# Mutating a minibinder against NAD(P)H dehydrogenase subunit J

The target is NAD(P)H dehydrogenase subunit J from a Chloroflexota bacterium.

Target sequence: MATDRGQGGAGEVRQPQAERAAGHGGPQAPAQPLDAMGQATLALLQRSLGPYVVESGGSFDQPVVQVRPKDIVEVCRICKEREALDFNLLHCLSVVDYEEHLQVVYHLYSLRLKHKAVLKVDVPSDDPTVPTVTPIWRGADWYEREGHDLFGVVFEGHPNLAPLLLYEGFEGYPGRKSFPFHDYQEW

Starting binder sequence: GVELSESDKEFIRQIKEALKKVKDDPDRYIYEKMLYQDELKERLGLGDDYQVFFPLLRNNRPVFILKEN

Co-folded model of the target and the binder:
């Protein structure tokens, strides 16, 4: 499927404008609501994950649930194993650097139910540790190695958290905002 | 490895330019990067046997890793 970049088309996606509104900014653009399937999936996640939900909402076309790092494995297990959730695919895992903390972002998909979800966990940048979810989805293996290489997240219990994308002996984490980008060489 | 045509390289360059434009919006950046990784796999005819990474914006080449299964 060709990517709908969400810009310039007739799409529902809009650029965030909150930070541009400081002082003399124009009106806030409306947030893009989830469609009916997204809204139903969000409600289901809220019910199913109950005590684990720190915060929830929508982002683009995806329901989002924030959970604590210590709960991520049990949350992922619930998401995969409950019949009504059936998130059998880890579509992608990403890490975001918010300076004092890193955020690990899990993009989940159900091939059977055709619904999607995002899980987010925050970890301190100076002790960025979260349990591995490789026991839930084998596809987490390389994504977690990427997150470790580029951001330094430690995925506790990962069977082989060895360098994947960076050469042996590489110093630093080139995905972080603090990394001196000019010192990074192309591969 | 994966062989890239000149049009593939141009497509990859366009992806990197697009991602650079949204780098200051982290949620949009990771969302679009995920979609572009899917799109590049499809364009290159790579099945689920490969994982595609766009690890760094200044990297001229995505990384393609053949899965063990």
């Amino acid at each position: 499927m060709a990517t709908d970049r969400g810009q310039g088309g007739a799409g529902e996606v809009r650029q965030p404008q909150a930070e541009r509104a400081a002082g003399h900014g124009g009106p806030q653009a409306p947030a893009q609501p989830l469609d009916a399937m997204g809204q139903a999936t969000l409600a289901l996640l809220q019910r199913s994950l109950g005590p684990y939900v720190v915060e929830s909402g929508g982002s683009f076309d995806q329901p989002v649930v924030q959970v604590r790092p210590k709960d991520i494995v049990e949350v992922c297990r619930i998401c995969k194993e409950r019949e009504a959730l059936d998130f059998n695919l880890l579509h992608c895992l990403s890490v975001v650097d918010y300076e004092e903390h890193l955020q690990v972002v899990y993009h989940l998909y159900s091939l059977r139910l055709k619904h999607k979800a995002v899980l987010k966990v925050d970890v301190p940048s100076d002790d960025p540790t979260v349990p591995t979810v490789t026991p839930i989805w084998r596809g987490a293996d390389w994504y977690e190695r990427e997150g470790h290489d580029l951001f330094g997240v430690v995925f506790e219990g990962h069977p082989n958290l060895a360098p994947l994308l960076l050469y042996e002996g590489f110093e630093g984490y080139p995905g972080r905002k603090s990394f001196p980008f000019h010192d990074y060489q192309e591969w | 490895g994966v062989e890239l045509s000149e049009s593939d390289k141009e497509f990859i360059r366009q992806i990197k330019e697009a991602l650079k434009k949204v780098k200051d919006d982290p949620d949009r950046y990771i969302y679009e990067k995920m979609l572009y990784q899917d799109e590049l796999k499809e364009r290159l005819g790579l099945g689920d046997d490969y994982q595609v990474f766009f690890p760094l914006l200044r990297n001229n080449r995505p990384v393609f890793i053949l899965k063990e299964n």

All structures and effects on binding described here come from computation rather than experiment.

## Round 1: P55V and N59D

Both mutations lie in a binder loop, where Pro55 rests against target Leu150 and Leu165, and Asn59 grazes target Tyr184. The pair is far inferior to the starting design by the score. No reliable binding arrangement emerges, and this round alone cannot separate the two effects.

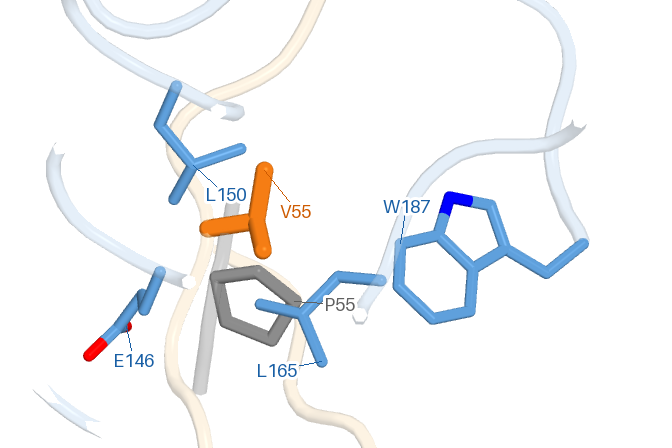
P55V is laid onto the earlier pose, with the old side chain gray, the new one orange, and target Glu146, Leu150, Leu165 and Trp187 blue. The close-ups each come from a single predicted structure, whose polar contacts are dashed; the text goes by what most predictions agree on, which may be fewer bonds.

## Round 2: F53W

Phe53, on the binder's first strand, contacts target Trp142, Glu146, Leu164 and Leu165. With tryptophan, the design is much less likely to bind, by the model. Trp53 keeps those partners, adds target Tyr143 and hydrogen-bonds to Glu146, but the binder shifts, parting its Val63 and Ile65 from target Leu165 and Leu164, respectively. The larger ring may pry the second strand away.

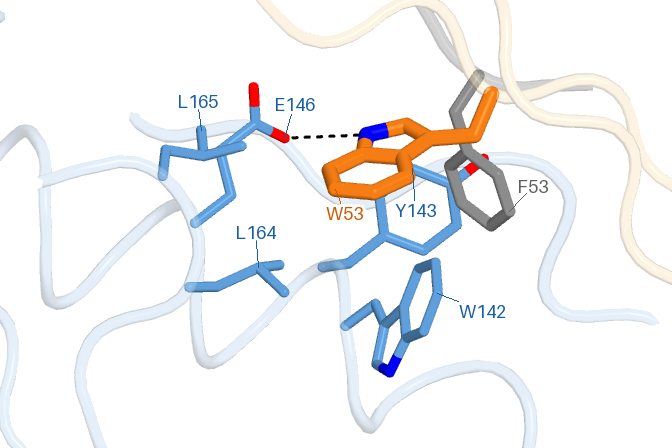
F53W is shown with target Trp142, Tyr143, Glu146, Leu164 and Leu165.

## Round 3: Q51E and E68R

The binder's first strand places Gln51 against target Trp142 and Tyr143, while its loop residue Glu68 only brushes that tryptophan. By the score, the variant is greatly inferior. It cannot be placed with confidence. A charge beside the aromatic rings may be costly, but either mutation could be responsible.

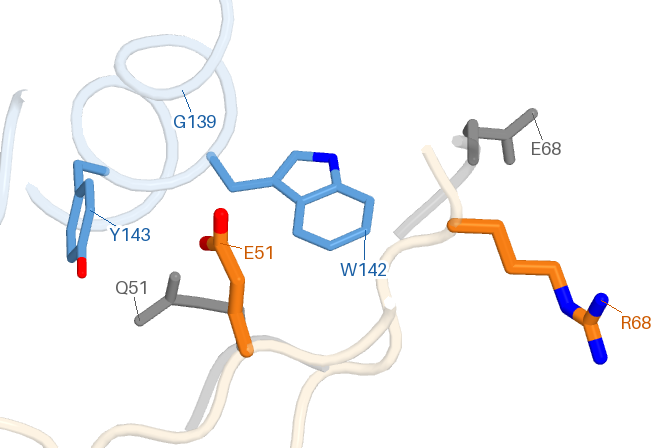
Q51E and E68R are laid onto the earlier pose near target Gly139, Trp142 and Tyr143.

## Round 4: N59D

Binder Asn59, which lightly touches target Tyr184, now changes alone. The model makes binding much less likely than for the incumbent, still the starting design. Asp59 finds no lasting partner, and the binder sits differently. So small a contact hardly explains the loss, though the added charge might alter the loop.

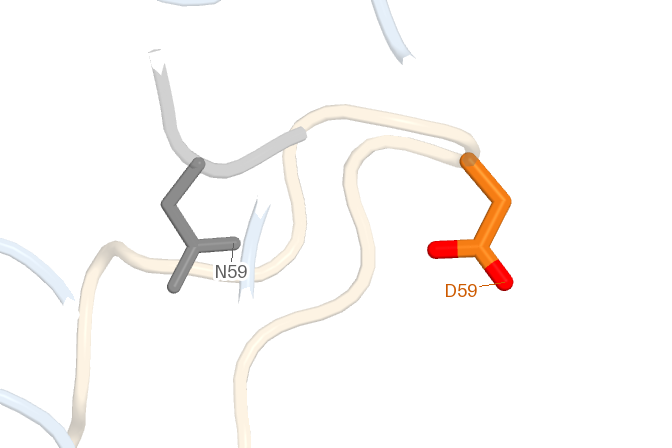
N59D is shown with no target residue close enough to draw.

## Round 5: L56I

In the binder's loop, Leu56 leans on target Pro174. Isoleucine proves inferior by the score. It only skims target Pro174 and Gly175, and the binder moves: its Arg28 and Tyr31 leave target Phe60, and Tyr31 loses a hydrogen bond to target Asp61. Branching nearer the backbone may suit this loop poorly.

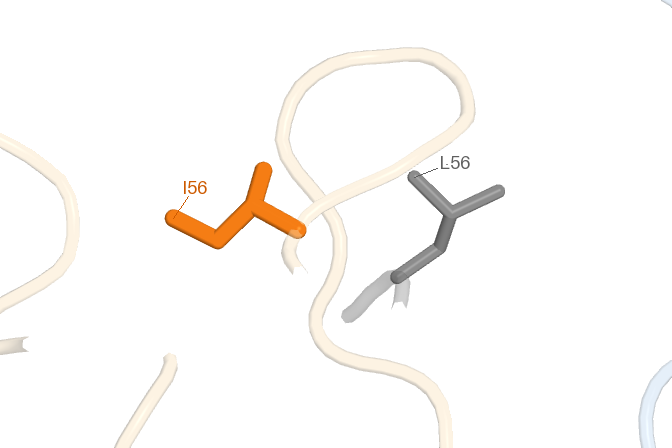
L56I appears with no target residue within drawing range.

## Round 6: P55V

This mutation isolates binder Pro55, the partner of target Leu150 and Leu165. Binding becomes far less likely, by the model, and no dependable pose is found. Because valine is also nonpolar, the loss suggests that proline's ring shape or backbone restraint matters.

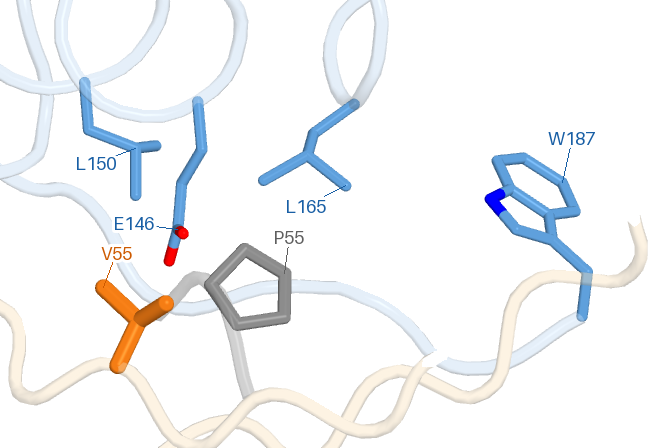
P55V is shown with target Glu146, Leu150, Leu165 and Trp187.

## Round 7: R28Y and E39K

On the binder's second helix, Arg28 lies against target Phe60, while Glu39 has no persistent target contact. The result is markedly inferior by the score. Its placement is too uncertain for contacts to explain the loss, and both mutations alter the helix's charge.

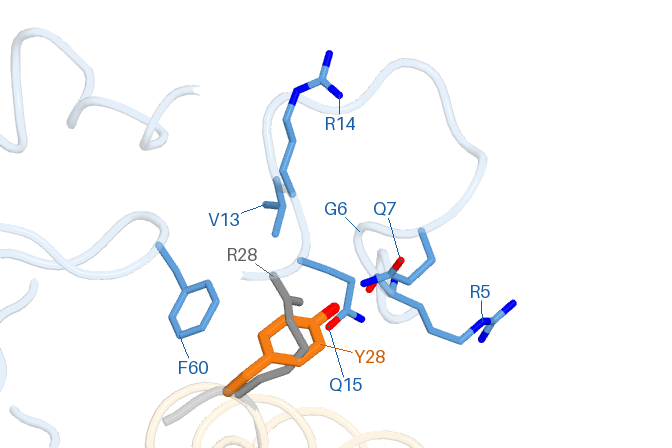
R28Y is laid onto the earlier pose near target Arg5, Gly6, Gln7, Val13, Arg14, Gln15 and Phe60.

## Round 8: Y31Q

Tyr31, on the same binder helix, touches target Phe60, Asp61 and Gln62 and hydrogen-bonds to Asp61. By the model, the glutamine variant is much less likely to bind. No convincing complex forms. Glutamine can make hydrogen bonds, but probably cannot replace the ring's broad packing surface.

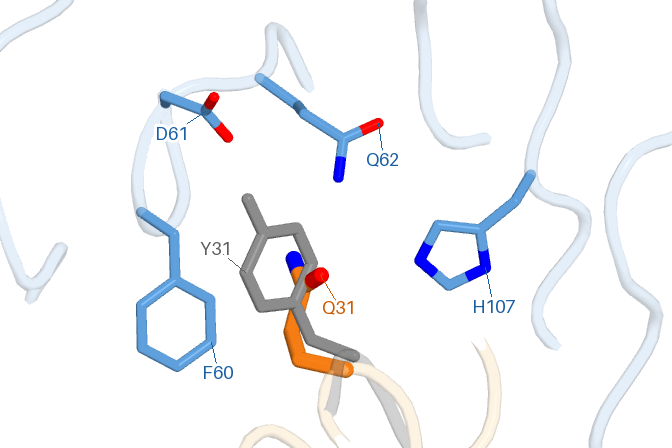
Y31Q is shown with target Phe60, Asp61, Gln62 and His107.

## Round 9: D25Q

Binder Asp25 occupies a loop and has no regular partner on the target. The score is essentially unchanged, so the incumbent stays. Gln25 is similarly unengaged. A shift brings binder Lys16 into a salt bridge with target Glu186, without evident benefit.

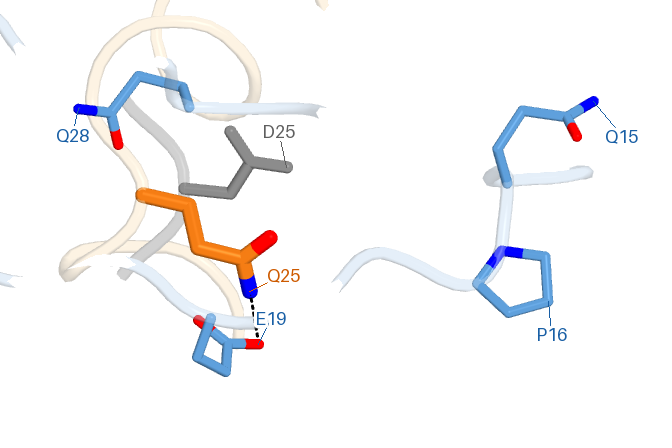
D25Q is shown with target Gln15, Pro16, Glu19 and Gln28.

## Round 10: N59D and P62F

Of these binder loop residues, Asn59 grazes target Tyr184 and Pro62 makes no sustained contact. The pair is superior by the score and becomes the incumbent.

Neither new side chain holds onto the target, but the second strand changes partners. Binder Phe64 replaces Val63 against target Leu165, and binder Leu66 replaces Ile65 against target Trp142 and Leu164. Removing proline may free the strand to present these other side chains. Since N59D alone is strongly unfavorable, P62F appears to make the difference, although its effect without Asp59 is unknown.

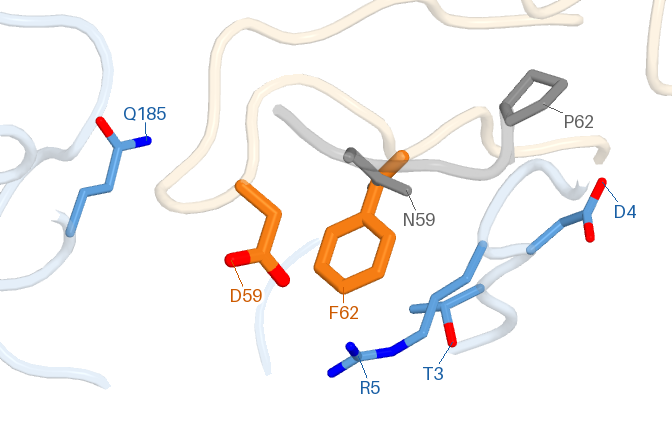
N59D and P62F are shown with target Thr3, Asp4, Arg5 and Gln185.

## Round 11: F64A and L66Y

In the new incumbent, Phe64 covers target Leu165, and Leu66 meets target Trp142 and Leu164. Mutating both leaves the design far less likely to bind, by the model. Tyr66 retains both partners, but Ala64 loses contact, and binder Pro26 slips off target Tyr98. Lost nonpolar surface at position 64 is a plausible cause, though tyrosine's bulk may contribute.

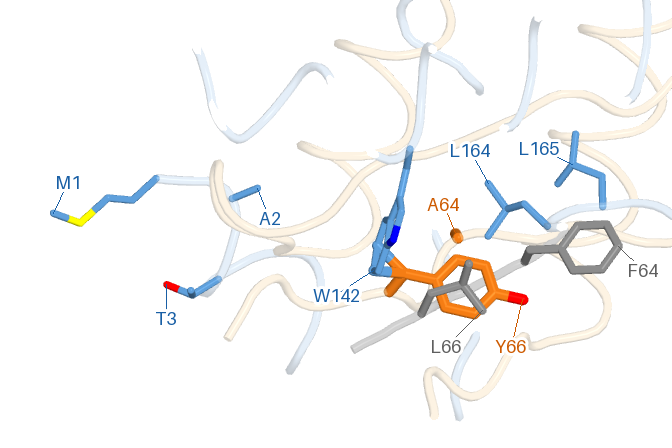
F64A and L66Y are shown with target Met1, Ala2, Thr3, Trp142, Leu164 and Leu165.

## Round 12: Q51V and R58I

Binder Gln51 meets target Trp142 and Tyr143, while Arg58 in the binder's loop rests on target Phe181. The variant is far inferior by the score and lacks a trustworthy pose. Shorter, branched side chains may fail to reach these rings, but neither mutation is isolated.

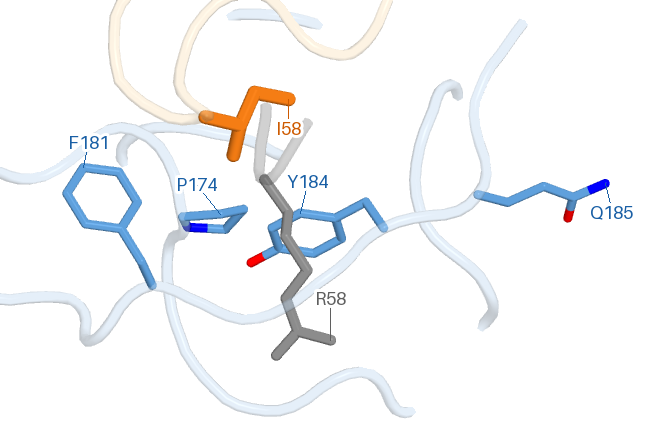
R58I is shown with target Pro174, Phe181, Tyr184 and Gln185.

## Round 13: E39F and F62E

Neither Glu39 in the binder's second helix nor Phe62 in its loop consistently touches the target. The model finds this variant much less likely to bind. Its position is unresolved, and direct contacts offer no explanation. One or both sites may influence the binder's own shape.

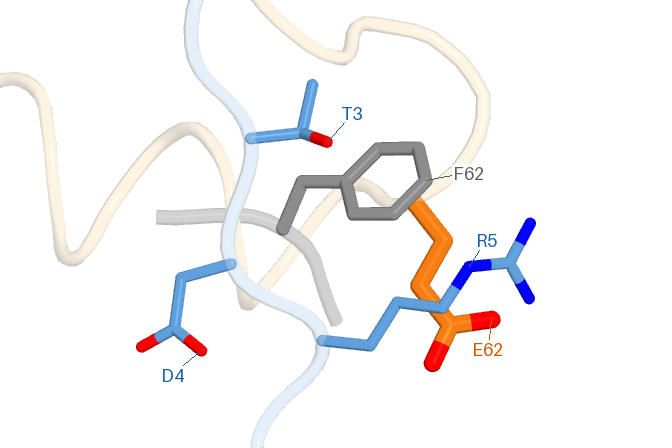
F62E is laid onto the earlier pose near target Thr3, Asp4 and Arg5.

## Round 14: I30V and F53W

Ile30, on the binder's second helix, sits against target strand residues Ser94, Val96 and Val105. Binder Phe53 now contacts target Trp142, Tyr143, Glu146, Leu164 and Leu165. By the score, the double mutant is greatly inferior, and no reliable complex results. Tryptophan may again be too large, while valine may leave a gap.

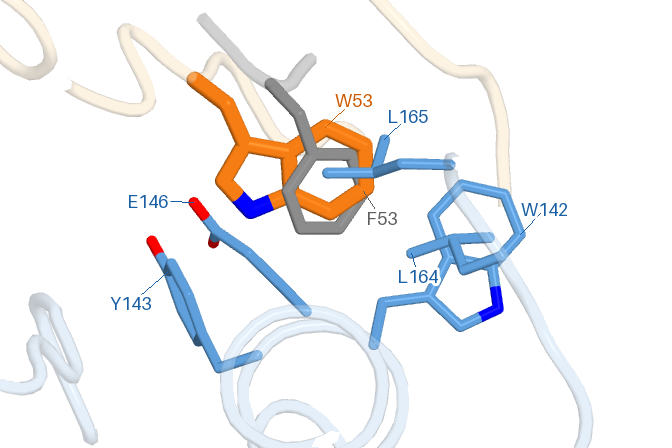
F53W is shown among target Trp142, Tyr143, Glu146, Leu164 and Leu165.

## Round 15: R61F

Arg61 is a binder loop residue without a stable target contact. With phenylalanine, the design is more likely to bind, by the model, and takes over as incumbent. The pose adjusts, yet Phe61 also lacks a steady partner. Its contacts do not explain the gain, which might reflect altered loop shape or charge.

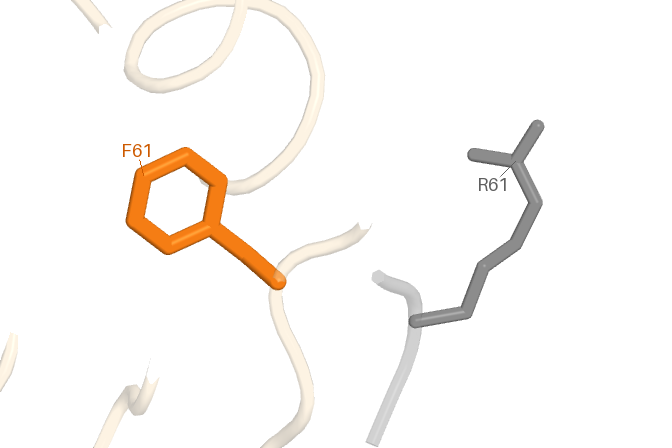
R61F is shown with no target residue near enough to include.

## Round 16: E6W and K16W

Binder Glu6, in a loop, and Lys16, in the first helix, have no enduring target contacts. The variant is about level by the score and is not kept. Neither tryptophan engages the target. The binder shifts and its Lys33 loses a hydrogen bond to target Ser94, apparently at little cost.

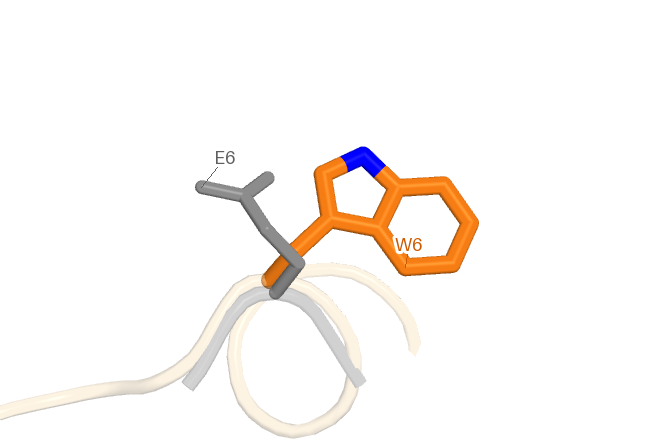
E6W appears with no target residue close enough to draw.

## Round 17: K9M

Lys9, on the binder's first helix, has no settled contact with the target. Binding is about equally likely, by the model, and the incumbent stands. Met9 gains no partner either, which probably explains the indifference.

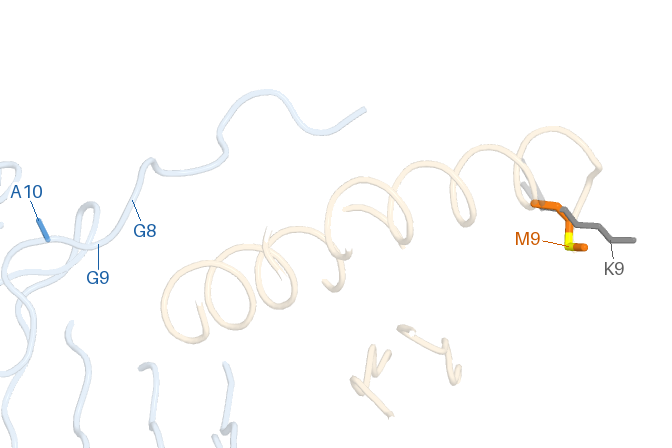
K9M is shown with target Gly8, Gly9 and Ala10.

## What the target wants from a binder

The best design comes from round 15 and carries N59D, R61F and P62F. It is far superior to the start by the score, and its interface is predicted with confidence.

Final binder sequence: GVELSESDKEFIRQIKEALKKVKDDPDRYIYEKMLYQDELKERLGLGDDYQVFFPLLRDNFFVFILKEN

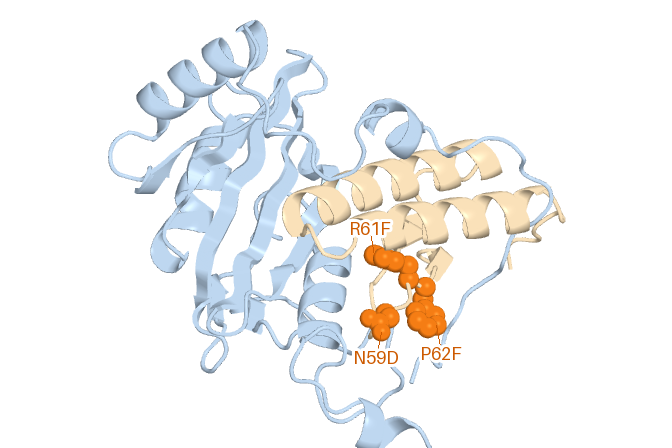
The final complex shows the target in pale blue and the binder in pale orange, with side chains changed from the start as orange spheres.

The predictions favor two contact regions. In one, the binder's second helix lays nonpolar side chains across the target: Pro26 on target Val96 and Tyr98, Ile30 on target Ser94, Val96, Val105 and His107, and Met34 on target His91, Cys92 and His107. Around them, binder Tyr31 meets target Gln62, binder Asp27 forms a salt bridge with target Lys120, and binder Asp38 hydrogen-bonds to target His91.

In the other, binder Gln51, Phe53, Phe64 and Leu66 cover the largely hydrophobic patch of target Trp142, Tyr143, Leu164 and Leu165. Nearby, binder Pro55, Leu57 and Arg58 reach target Leu150, Pro174 and Phe181.

Single mutations favor tyrosine over glutamine at binder position 31, phenylalanine over the bulkier tryptophan at 53, proline over valine at 55, and leucine over isoleucine at 56. The predictions also favor phenylalanine at 61 and 62, apparently for indirect reasons. They argue against Asp59 on its own and, with the caution due to paired mutations, against replacing Gln51 or shrinking Phe64. Adding hydrophobic side chains at the unengaged positions 6, 9 and 16 brings no predicted advantage.